Q: How does a small protein grip a site that mixes the exposed backbone of a strand with oily side chains and charges of both signs? That is the problem posed by a DUF1643 domain-containing protein from Flavobacteriales.

The target sequence is: MRVHLNSAFVRLKQNMPMDDKAIEWLYLNNKTDTARYILGEKSQKMLACIGINPSTAKPAELDNTLESVQRIARFNGFDGWVMYNIYPLRATDPKELPAGMNIDHHLKNNEVVRRSVIDLEIDSIWAAWGNLIDTRDYLLPCLVDLYRNLSDLHLNWRIIEDTTQKGHPRHPLYKKAANELLAFDMDRYMREFSAPTTAQTPIHAMRGTHR

The starting minibinder, 76 residues long, is: MDKEEINKAIEEAKKSLSRYIGDDEAPFEVKYEEESSKKKGKKRREIDIEVTQKMKNGDEVTLKLLRERIEKEEEE

Modelled complex:
């Protein structure tokens, strides 16, 4: 795919008097721009990253978090990147998210992410939500549901550096570009954080019961 | 970007949107805008293609393709 895309751009430069780099933005939001499901820079070799929820970023208007994602993706040899989130509602601070989960937003997010992972041929997925996953009771259950929905795809889960003191993968904000993506054992993470005695209730069990 | 490239990009966007939000047969709304400017003395063209589809629950989902092309410096 990368060679095919690069060949197309080289051909365009030869057929047109242009010396350019085309940037293709993927941006999937709802009409009111209260939810963002996808923001990325489309290319041949894509890295996916998963955060908590979208903030303010838009095509060509990246925030500091996504600038770090872009730099780290490029350092690790990816031509493009895509940002997904555990929950799709925009909020600059996750403490501003609603107290209760909207099941329709969650199910749509899972559906979109899965289809995007398949469509973009994602192989590597960078876990990047940090300790802020604790900000709302439904975020960890949403993550568990999202992970289960992707588990048959046998993705290569990655982190930067190590886990936080609480055991969560680190968030990309203010991280240096020269950060290698390291293998991350998501199955072990899920066993530690979704234990049935004290763990968050799975989203499927929460369906129709939240308020 | 010529007309053929624009139409191909629009059709790719429609396919991608359909795959992301399910097999919804609602019609697509397409917006196309092009702006020309200069960047470091070179001609710059920005192409903005926006494809929108209304979901059954009343929300609209938009896929936005934004491309930037910078022409070679003009010779005298």
């Amino acid at each position: 795919m990368r060679v095919h895309l690069n060949s197309a751009f080289v051909r365009l430069k030869q057929n047109m008097p242009m010396d350019d780099k085309a940037i293709e933005w993927l941006y999937l939001n709802n009409k009111t721009d209260t939810a963002r499901y996808i923001l990325g820079e489309k290319s041949q070799k894509m890295l996916a990253c998963i955060g908590i929820n979208p903030s303010t970023a838009k095509p060509a208007e990246l925030d500091n978090t996504l600038e770090s994602v872009q730099r780290i993706a490029r350092f690790n040899g990816f031509d493009g990147w895509v940002m997904y989130n555990i929950y799709p509602l925009r909020a600059t601070d996750p403490k501003e998210l609603p107290a209760g989960m909207n099941i329709d937003h969650h199910l749509k997010n899972n559906e979109v992410v899965r289809r995007s992972v398949i469509d973009l041929e994602i192989d590597s997925i960078w876990a990047a939500w940090g300790n802020l996953i604790d900000t709302r009771d439904y975020l960890l259950p949403c993550l568990v549901d999202l992970y289960r929905n992707l588990s048959d795809l046998h993705l290569n889960w990655r982190i930067i550096e190590d886990t936080t003191q609480k055991g969560h993968p680190r968030h990309p904000l203010y991280k240096k570009a020269a950060n290698e993506l390291l293998a991350f054992d998501m199955d072990r993470y899920m066993r530690e954080f979704s234990a049935p005695t004290t763990a968050q209730t799975p989203i499927h069990a929460m369906r129709g019961t939240h308020r | 970007m010529d007309k053929e490239e624009i139409n191909k990009a629009i059709e790719e966007a429609k396919k991608s949107l359909s795959r992301y939000i399910g097999d919804d047969e609602a019609p697509f709304e397409v917006k196309y805008e092009e702006e020309s400017s200069k960047k470091k003395g070179k001609k710059r063209r920005e192409i903005d293609i926006e494809v929108t589809q209304k979901m059954k629950n009343g929300d609209e989902v938009t896929l936005k393709l934004l491309r930037e092309r910078i022409e070679k410096e003009e010779e005298e």

A: Backbone needs hydrogen-bond partners, oily groups need cover, and charges need water or a counter-charge. The structures and binding effects discussed here are computed predictions, not experimental measurements. Each variant carries one or two swaps in the binder and is compared with its parent, the best design up to that point.

Q: Binder Lys64, in the third strand, lies against target Tyr27 and shares a backbone hydrogen bond with it. With K64Q, would binding get stronger?

A: Yes, it is predicted to strengthen, and this variant becomes the parent. Gln64 keeps both contacts. The binder shifts, pairing the backbone of its Glu68 with target Ile23, while its Arg69 loses a salt bridge to target Asp20. The added strand pairing may account for the gain.

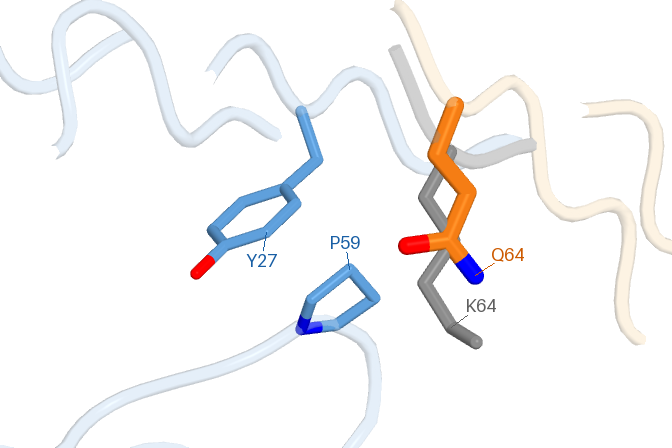
K64Q beside target Tyr27 and Pro59, with the old side chain in gray, the new one in orange and target residues in blue. Throughout, dashed lines are the polar contacts of just the one model drawn; a bond that most other predictions lack is treated as absent in the text.

Q: Binder Val61 rests on target Leu28, and Gln64 on target Tyr27. Does V61L with Q64F reduce binding?

A: Yes, predicted binding falls sharply, and no reliable bound structure emerges. Larger side chains may crowd the paired strands, but neither swap can be blamed alone.

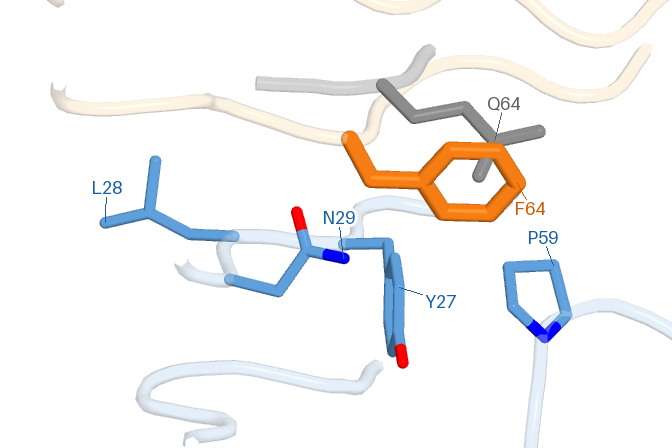
Q64F laid onto the parent's pose, near target Tyr27, Leu28, Asn29 and Pro59.

Q: Binder Ile21, in a loop, grazes target Leu28, Lys108, Glu111, Val112 and Arg115, while binder Glu34, in the first strand, has no lasting contact. What would you expect from I21Y with E34D?

A: Probably much weaker binding. The binder cannot be placed with confidence. A tyrosine ring may be too large for the space beside the target's helix, though E34D could also contribute.

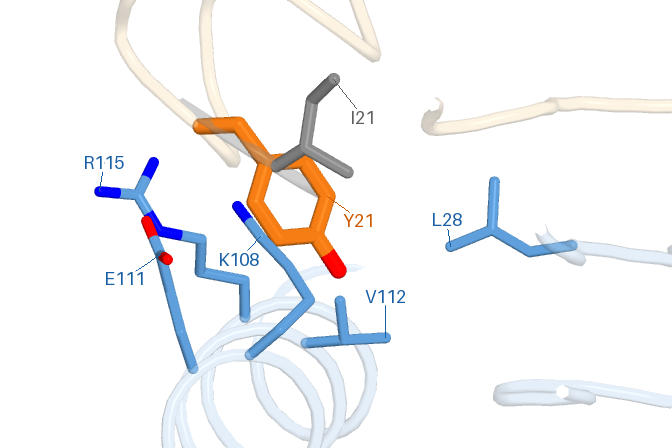
I21Y laid onto the parent's pose, among target Leu28, Lys108, Glu111, Val112 and Arg115.

Q: Would I21Y destabilise the complex if paired with T62Y instead? Binder Thr62, in the third strand, bonds backbone to backbone with target Asn29.

A: Yes, the complex is likely far less stable, again with no trustworthy pose. Suspicion falls on the shared I21Y, although neither variant isolates it.

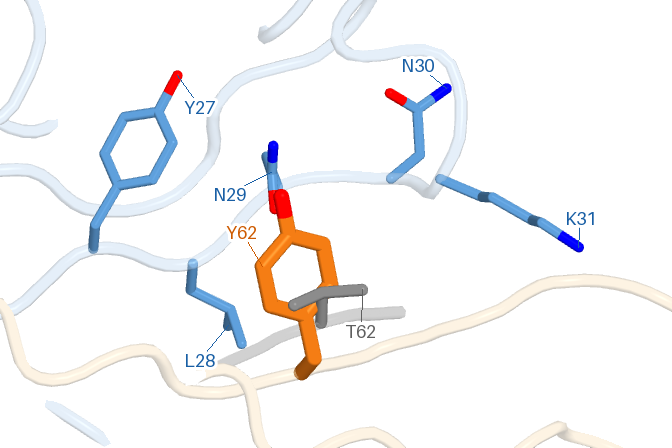
T62Y laid onto the parent's pose, along target Tyr27 through Lys31.

Q: Further along that strand, binder Leu66 leans on target Trp25 and pairs with its backbone. Would L66I make binding stronger?

A: No, it is predicted to weaken instead. Ile66 still touches Trp25, but the binder moves and the backbone bond disappears. Isoleucine branches closer to the main chain, which may suit this fit less well.

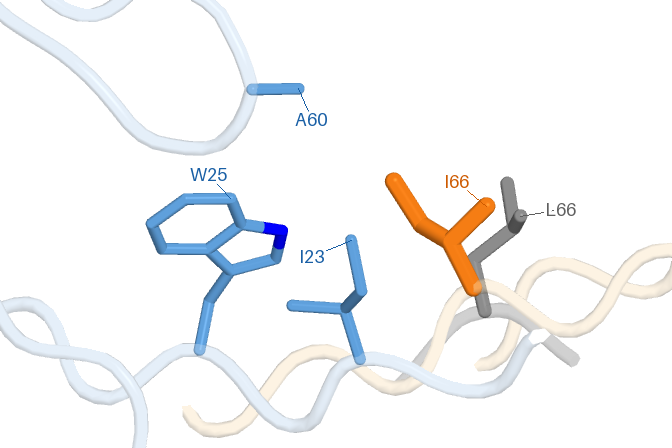
L66I with the parent laid onto the new pose, near target Ile23, Trp25 and Ala60.

Q: Binder Arg45, in the second strand, makes no consistent contact with the target. Does R45M reduce binding?

A: Yes, modelled binding drops. Met45 finds no partner either, but the pose changes and binder Gln64 no longer rests on target Tyr27. The effect seems indirect.

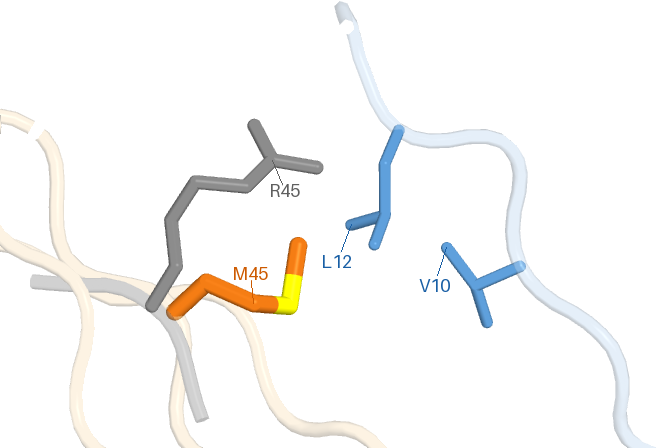
R45M with the parent laid onto the new pose, showing target Val10 and Leu12.

Q: Its neighbour, binder Arg44, also lacks a regular partner on the target. What should R44E do to binding, if anything?

A: Probably weaken it. The binder repositions, with Glu44 likewise unengaged. The contacts do not explain the loss.

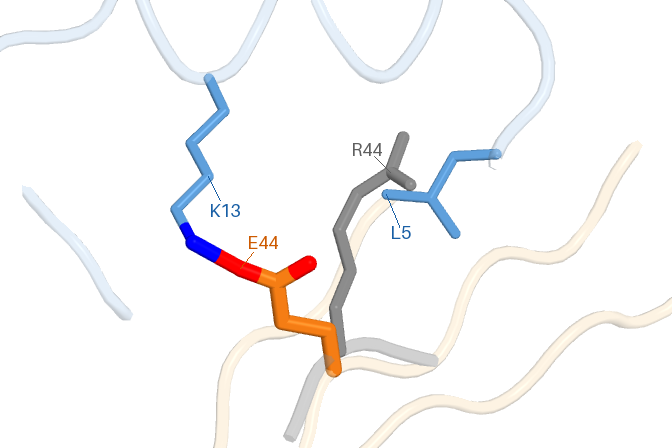
R44E with the parent laid onto the new pose, showing target Leu5 and Lys13.

Q: Binder Glu68 holds the third strand's backbone bond to target Ile23. Would you expect E68L to destabilise the complex?

A: Yes, likely by a large margin. Leu68 gives up that bond and meets target Met16. In the altered pose, binder Ala9 and Glu12 reach target Asn6, and Glu12 also bonds to target Ser7. However, binder Glu60 loses its backbone bond and salt bridge with target Lys31, and binder Arg19 stops packing against target Asp119. The oily side chain may favor a placement that undoes strand pairing.

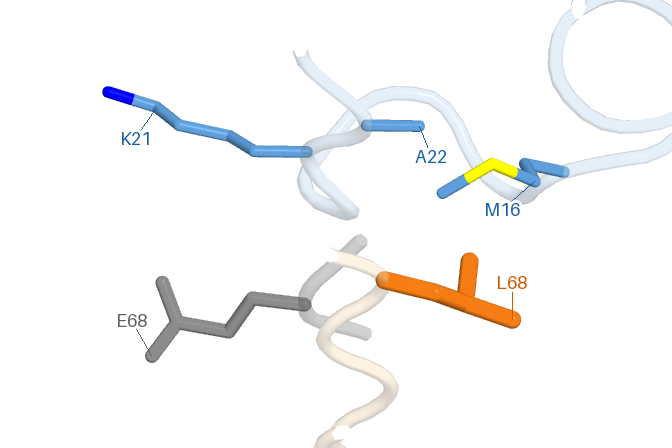
E68L with the parent laid onto the new pose, near target Met16, Lys21 and Ala22.

Q: Tyr20, on the binder's helix, sits against target Leu26, Ile38, Ser116 and Asp119, hydrogen-bonding to the last. Binder Asp59, in the third strand, just reaches target Lys108. With Y20F and D59E, would binding get stronger?

A: Yes, much stronger in the prediction, and both swaps pass into the new parent. Phe20 keeps the same neighbours without the hydrogen bond, and Glu59 brushes target Asn30, Tyr37, His105 and Lys108. The pose adjusts, costing binder Arg67 a salt bridge to target Glu24. A ring without a hydroxyl may suit the partly oily pocket, and a longer acid may reach polar partners better, but their shares cannot be separated.

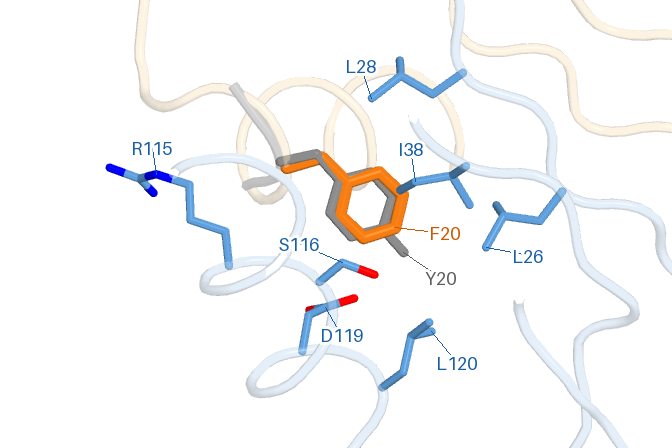
Y20F among target Leu26, Leu28, Ile38, Arg115, Ser116, Asp119 and Leu120.

Q: Binder Lys72, at the far end of the third strand, skims target Asp19 and Asp20. Does K72T reduce binding?

A: No, predicted binding holds, and the parent stays. Thr72 makes hydrogen bonds to target Asp20, one through backbone, and binder Ile70 pairs with target Lys21. These gains may merely offset the loss of a positive charge near two acids.

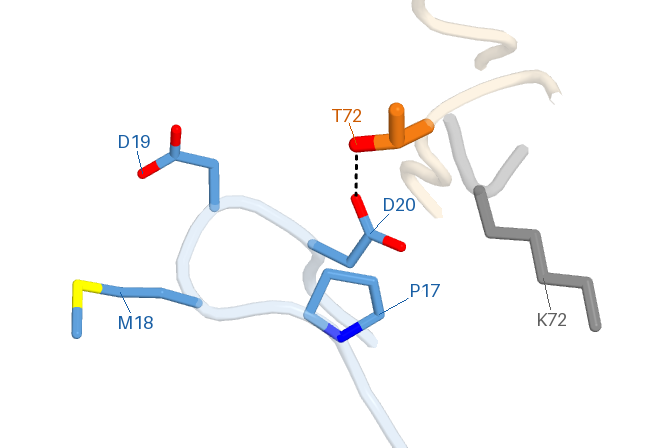
K72T beside target Pro17, Met18, Asp19 and Asp20.

Q: Binder Glu60 meets target Lys31 through packing, a backbone bond and a salt bridge. Binder Glu29, in the first strand, has no stable contact. What would you expect of E29Q with E60T?

A: Probably no real change, so neither is kept. Thr60 retains the packing and backbone bond without the salt bridge, and binder Leu66 loses a contact with target Pro59. The charge at position 60 appears dispensable here.

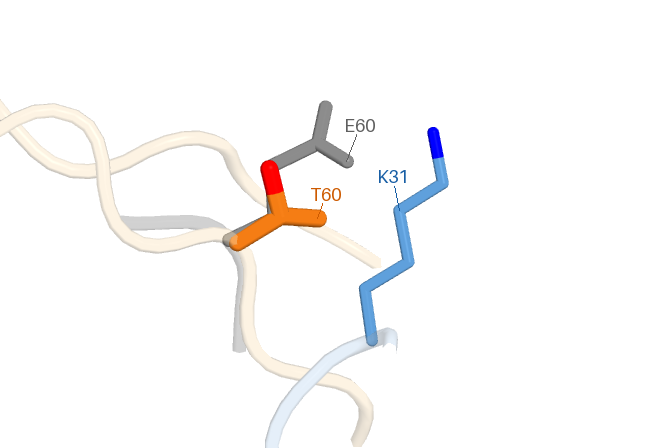
E60T next to target Lys31.

Q: Binder Arg67, in the third strand, lightly contacts target Ala22, Ile23 and Glu24. Would R67N destabilise the complex?

A: Yes, it is likely to be greatly destabilised. The binder shifts, and Asn67 only grazes Ala22. A long, positive side chain near Glu24 may help align the strand, although such faint contacts hardly explain so large a loss.

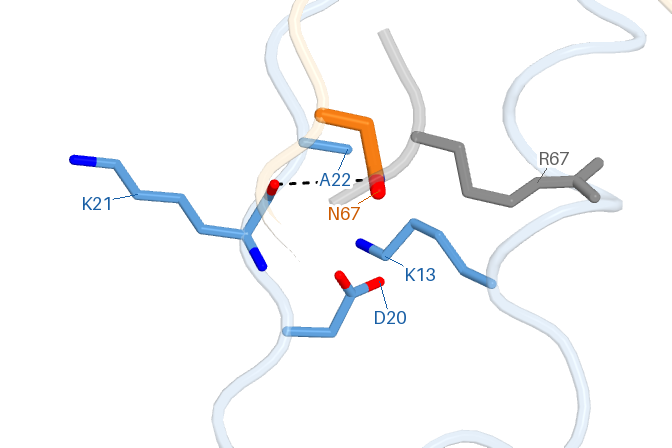
R67N with the parent laid onto the new pose, near target Lys13, Asp20, Lys21 and Ala22.

Q: Glu12, on the binder's helix, scarcely reaches target Lys42, and binder Gln64 still lies on target Tyr27. Would E12I with Q64R strengthen binding?

A: No, it is expected to stay about the same, leaving the parent unchanged. Ile12 meets target Leu5, while Arg64 keeps the packing and backbone bond with Tyr27 and adds target Pro59. The extra contacts may be too peripheral to matter, or the swaps may cancel.

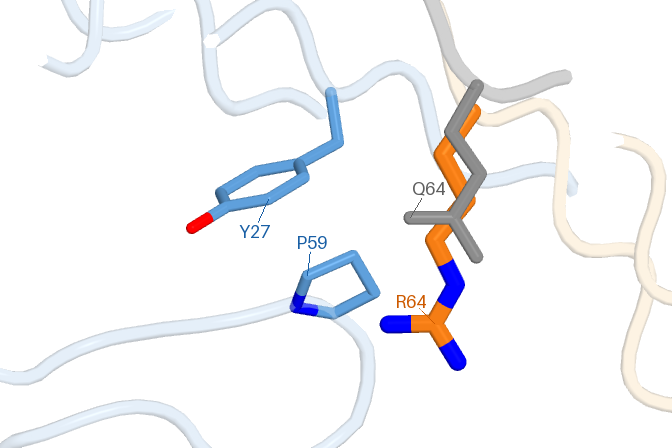
Q64R beside target Tyr27 and Pro59.

Q: Binder Phe20 nestles among target Leu26, Ile38, Ser116 and Asp119, and binder Leu65, in the third strand, brushes target Trp25 and Leu26. Does F20D with L65I reduce binding?

A: Yes, computed binding falls steeply. The binder moves, its Asp20 forming a salt bridge with target Lys42 and its Ile65 grazing target Ile23. Binder Arg19 loses its bonds to target Arg115 and Asp119, and binder Leu66 leaves target Pro59. An acid is probably unwelcome in a partly oily pocket next to Asp119, though L65I may add to the damage.

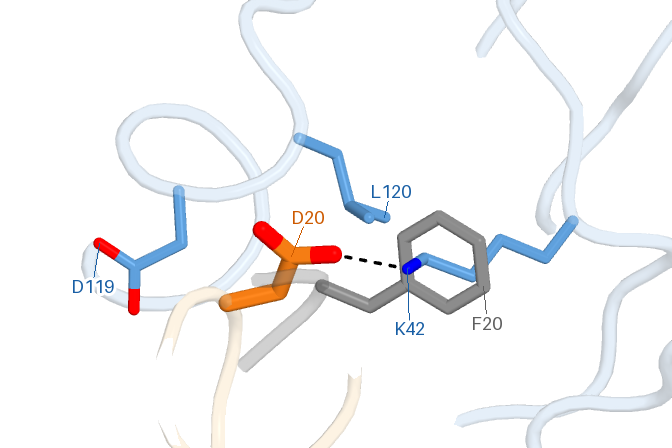
F20D with the parent laid onto the new pose, near target Lys42, Asp119 and Leu120.

Q: Binder Glu59 lies just within reach of target Asn30, Tyr37, His105 and Lys108. What would E59K do to binding?

A: Probably weaken it greatly. No dependable pose remains to show new contacts. Since this swap comes alone, it suggests that the patch favors an acid, with target Lys108 likely repelling another lysine.

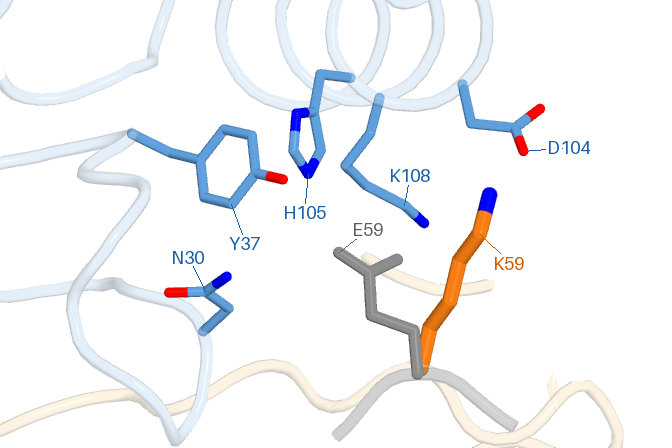
E59K laid onto the parent's pose, among target Asn30, Tyr37, Asp104, His105 and Lys108.

Q: The binder's own Lys42, in its second strand, forms a salt bridge with target Asp19, and its Val61 now only skims target Leu28, Asn29 and Asn30. Would you expect K42A with V61E to destabilise the complex?

A: Yes, likely severely, with no convincing bound arrangement. The cause could be the removed salt bridge, a charge placed beside oily Leu28, or both.

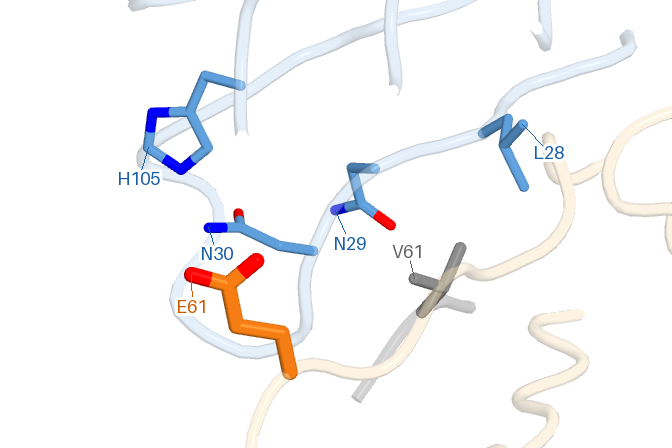
V61E laid onto the parent's pose, near target Leu28, Asn29, Asn30 and His105.

Q: Binder Asn57, in a loop, has no persistent contact, and binder Glu71, in the third strand, grazes target Asp19. If the binder carried N57D and E71R, would binding get stronger?

A: Yes, it is predicted to strengthen, and both swaps are kept. Asp57 forms a salt bridge with target Lys108, despite lying against the like charge of target Asp104. Arg71 rests on target Asp20 and forms a salt bridge with it. Binder Ser18 also gains a backbone hydrogen bond to target Arg115, and binder Ile21 settles against target Lys108 and Glu111. Better charge matching at both ends of the strand is a plausible reason, though either swap might dominate.

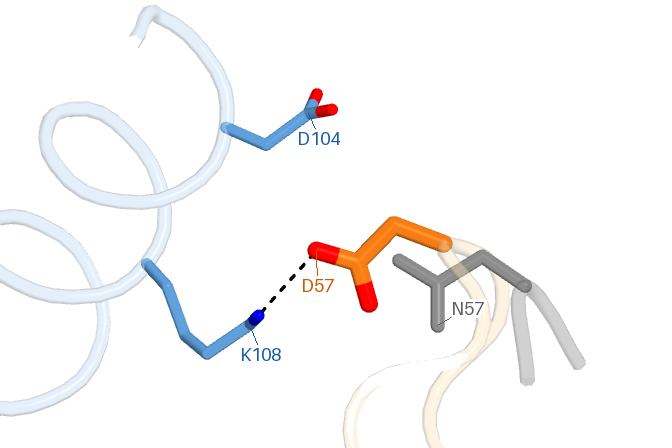
N57D beside target Asp104 and Lys108.

Q: Which design comes out best overall?

A: The one carrying Y20F, N57D, D59E, K64Q and E71R. It is predicted to bind far better than the starting design, and its interface is modelled with confidence.

Its sequence is: MDKEEINKAIEEAKKSLSRFIGDDEAPFEVKYEEESSKKKGKKRREIDIEVTQKMKDGEEVTLQLLRERIRKEEEE

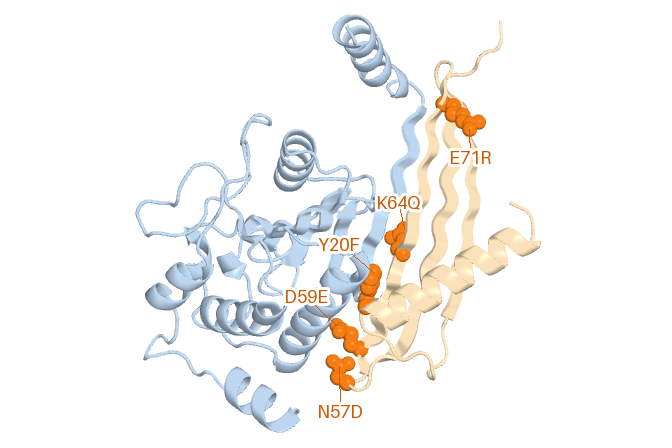
The whole final complex, with the target in pale blue, the binder in pale orange and side chains that differ from the start as orange spheres.

Q: What does this target want from a binder?

A: The predictions favor a long paired strand, with binder positions 60, 62, 64, 66, 68 and 70 bonding to the backbones of target Lys31, Asn29, Tyr27, Trp25, Ile23 and Lys21. Side chains matter even there: glutamine does better than lysine at 64, leucine better than isoleucine at 66, and glutamate far better than leucine at 68.

Beside the strand, they favor oily anchors, with binder Phe20 against target Leu26, Ile38 and Leu120, and binder Ile21 against target Val112. Binder Arg19 adds bonds to target Arg115 and Asp119. The favored charges complement the target's: acids at binder 57 and 59 face target Lys108, while basic residues at 67, 69, 71 and 72 face target Glu24, Asp20 and Asp19. The charges at 60 and 72 appear replaceable.

The predictions argue against lysine at 59, asparagine at 67, and the swaps R44E and R45M, even though those two positions lack steady target contacts. Less certainly, because the swaps come in pairs, they also disfavor acids at 20 or 61 and added bulk at 21, 61 or 62, as well as a ring at 64.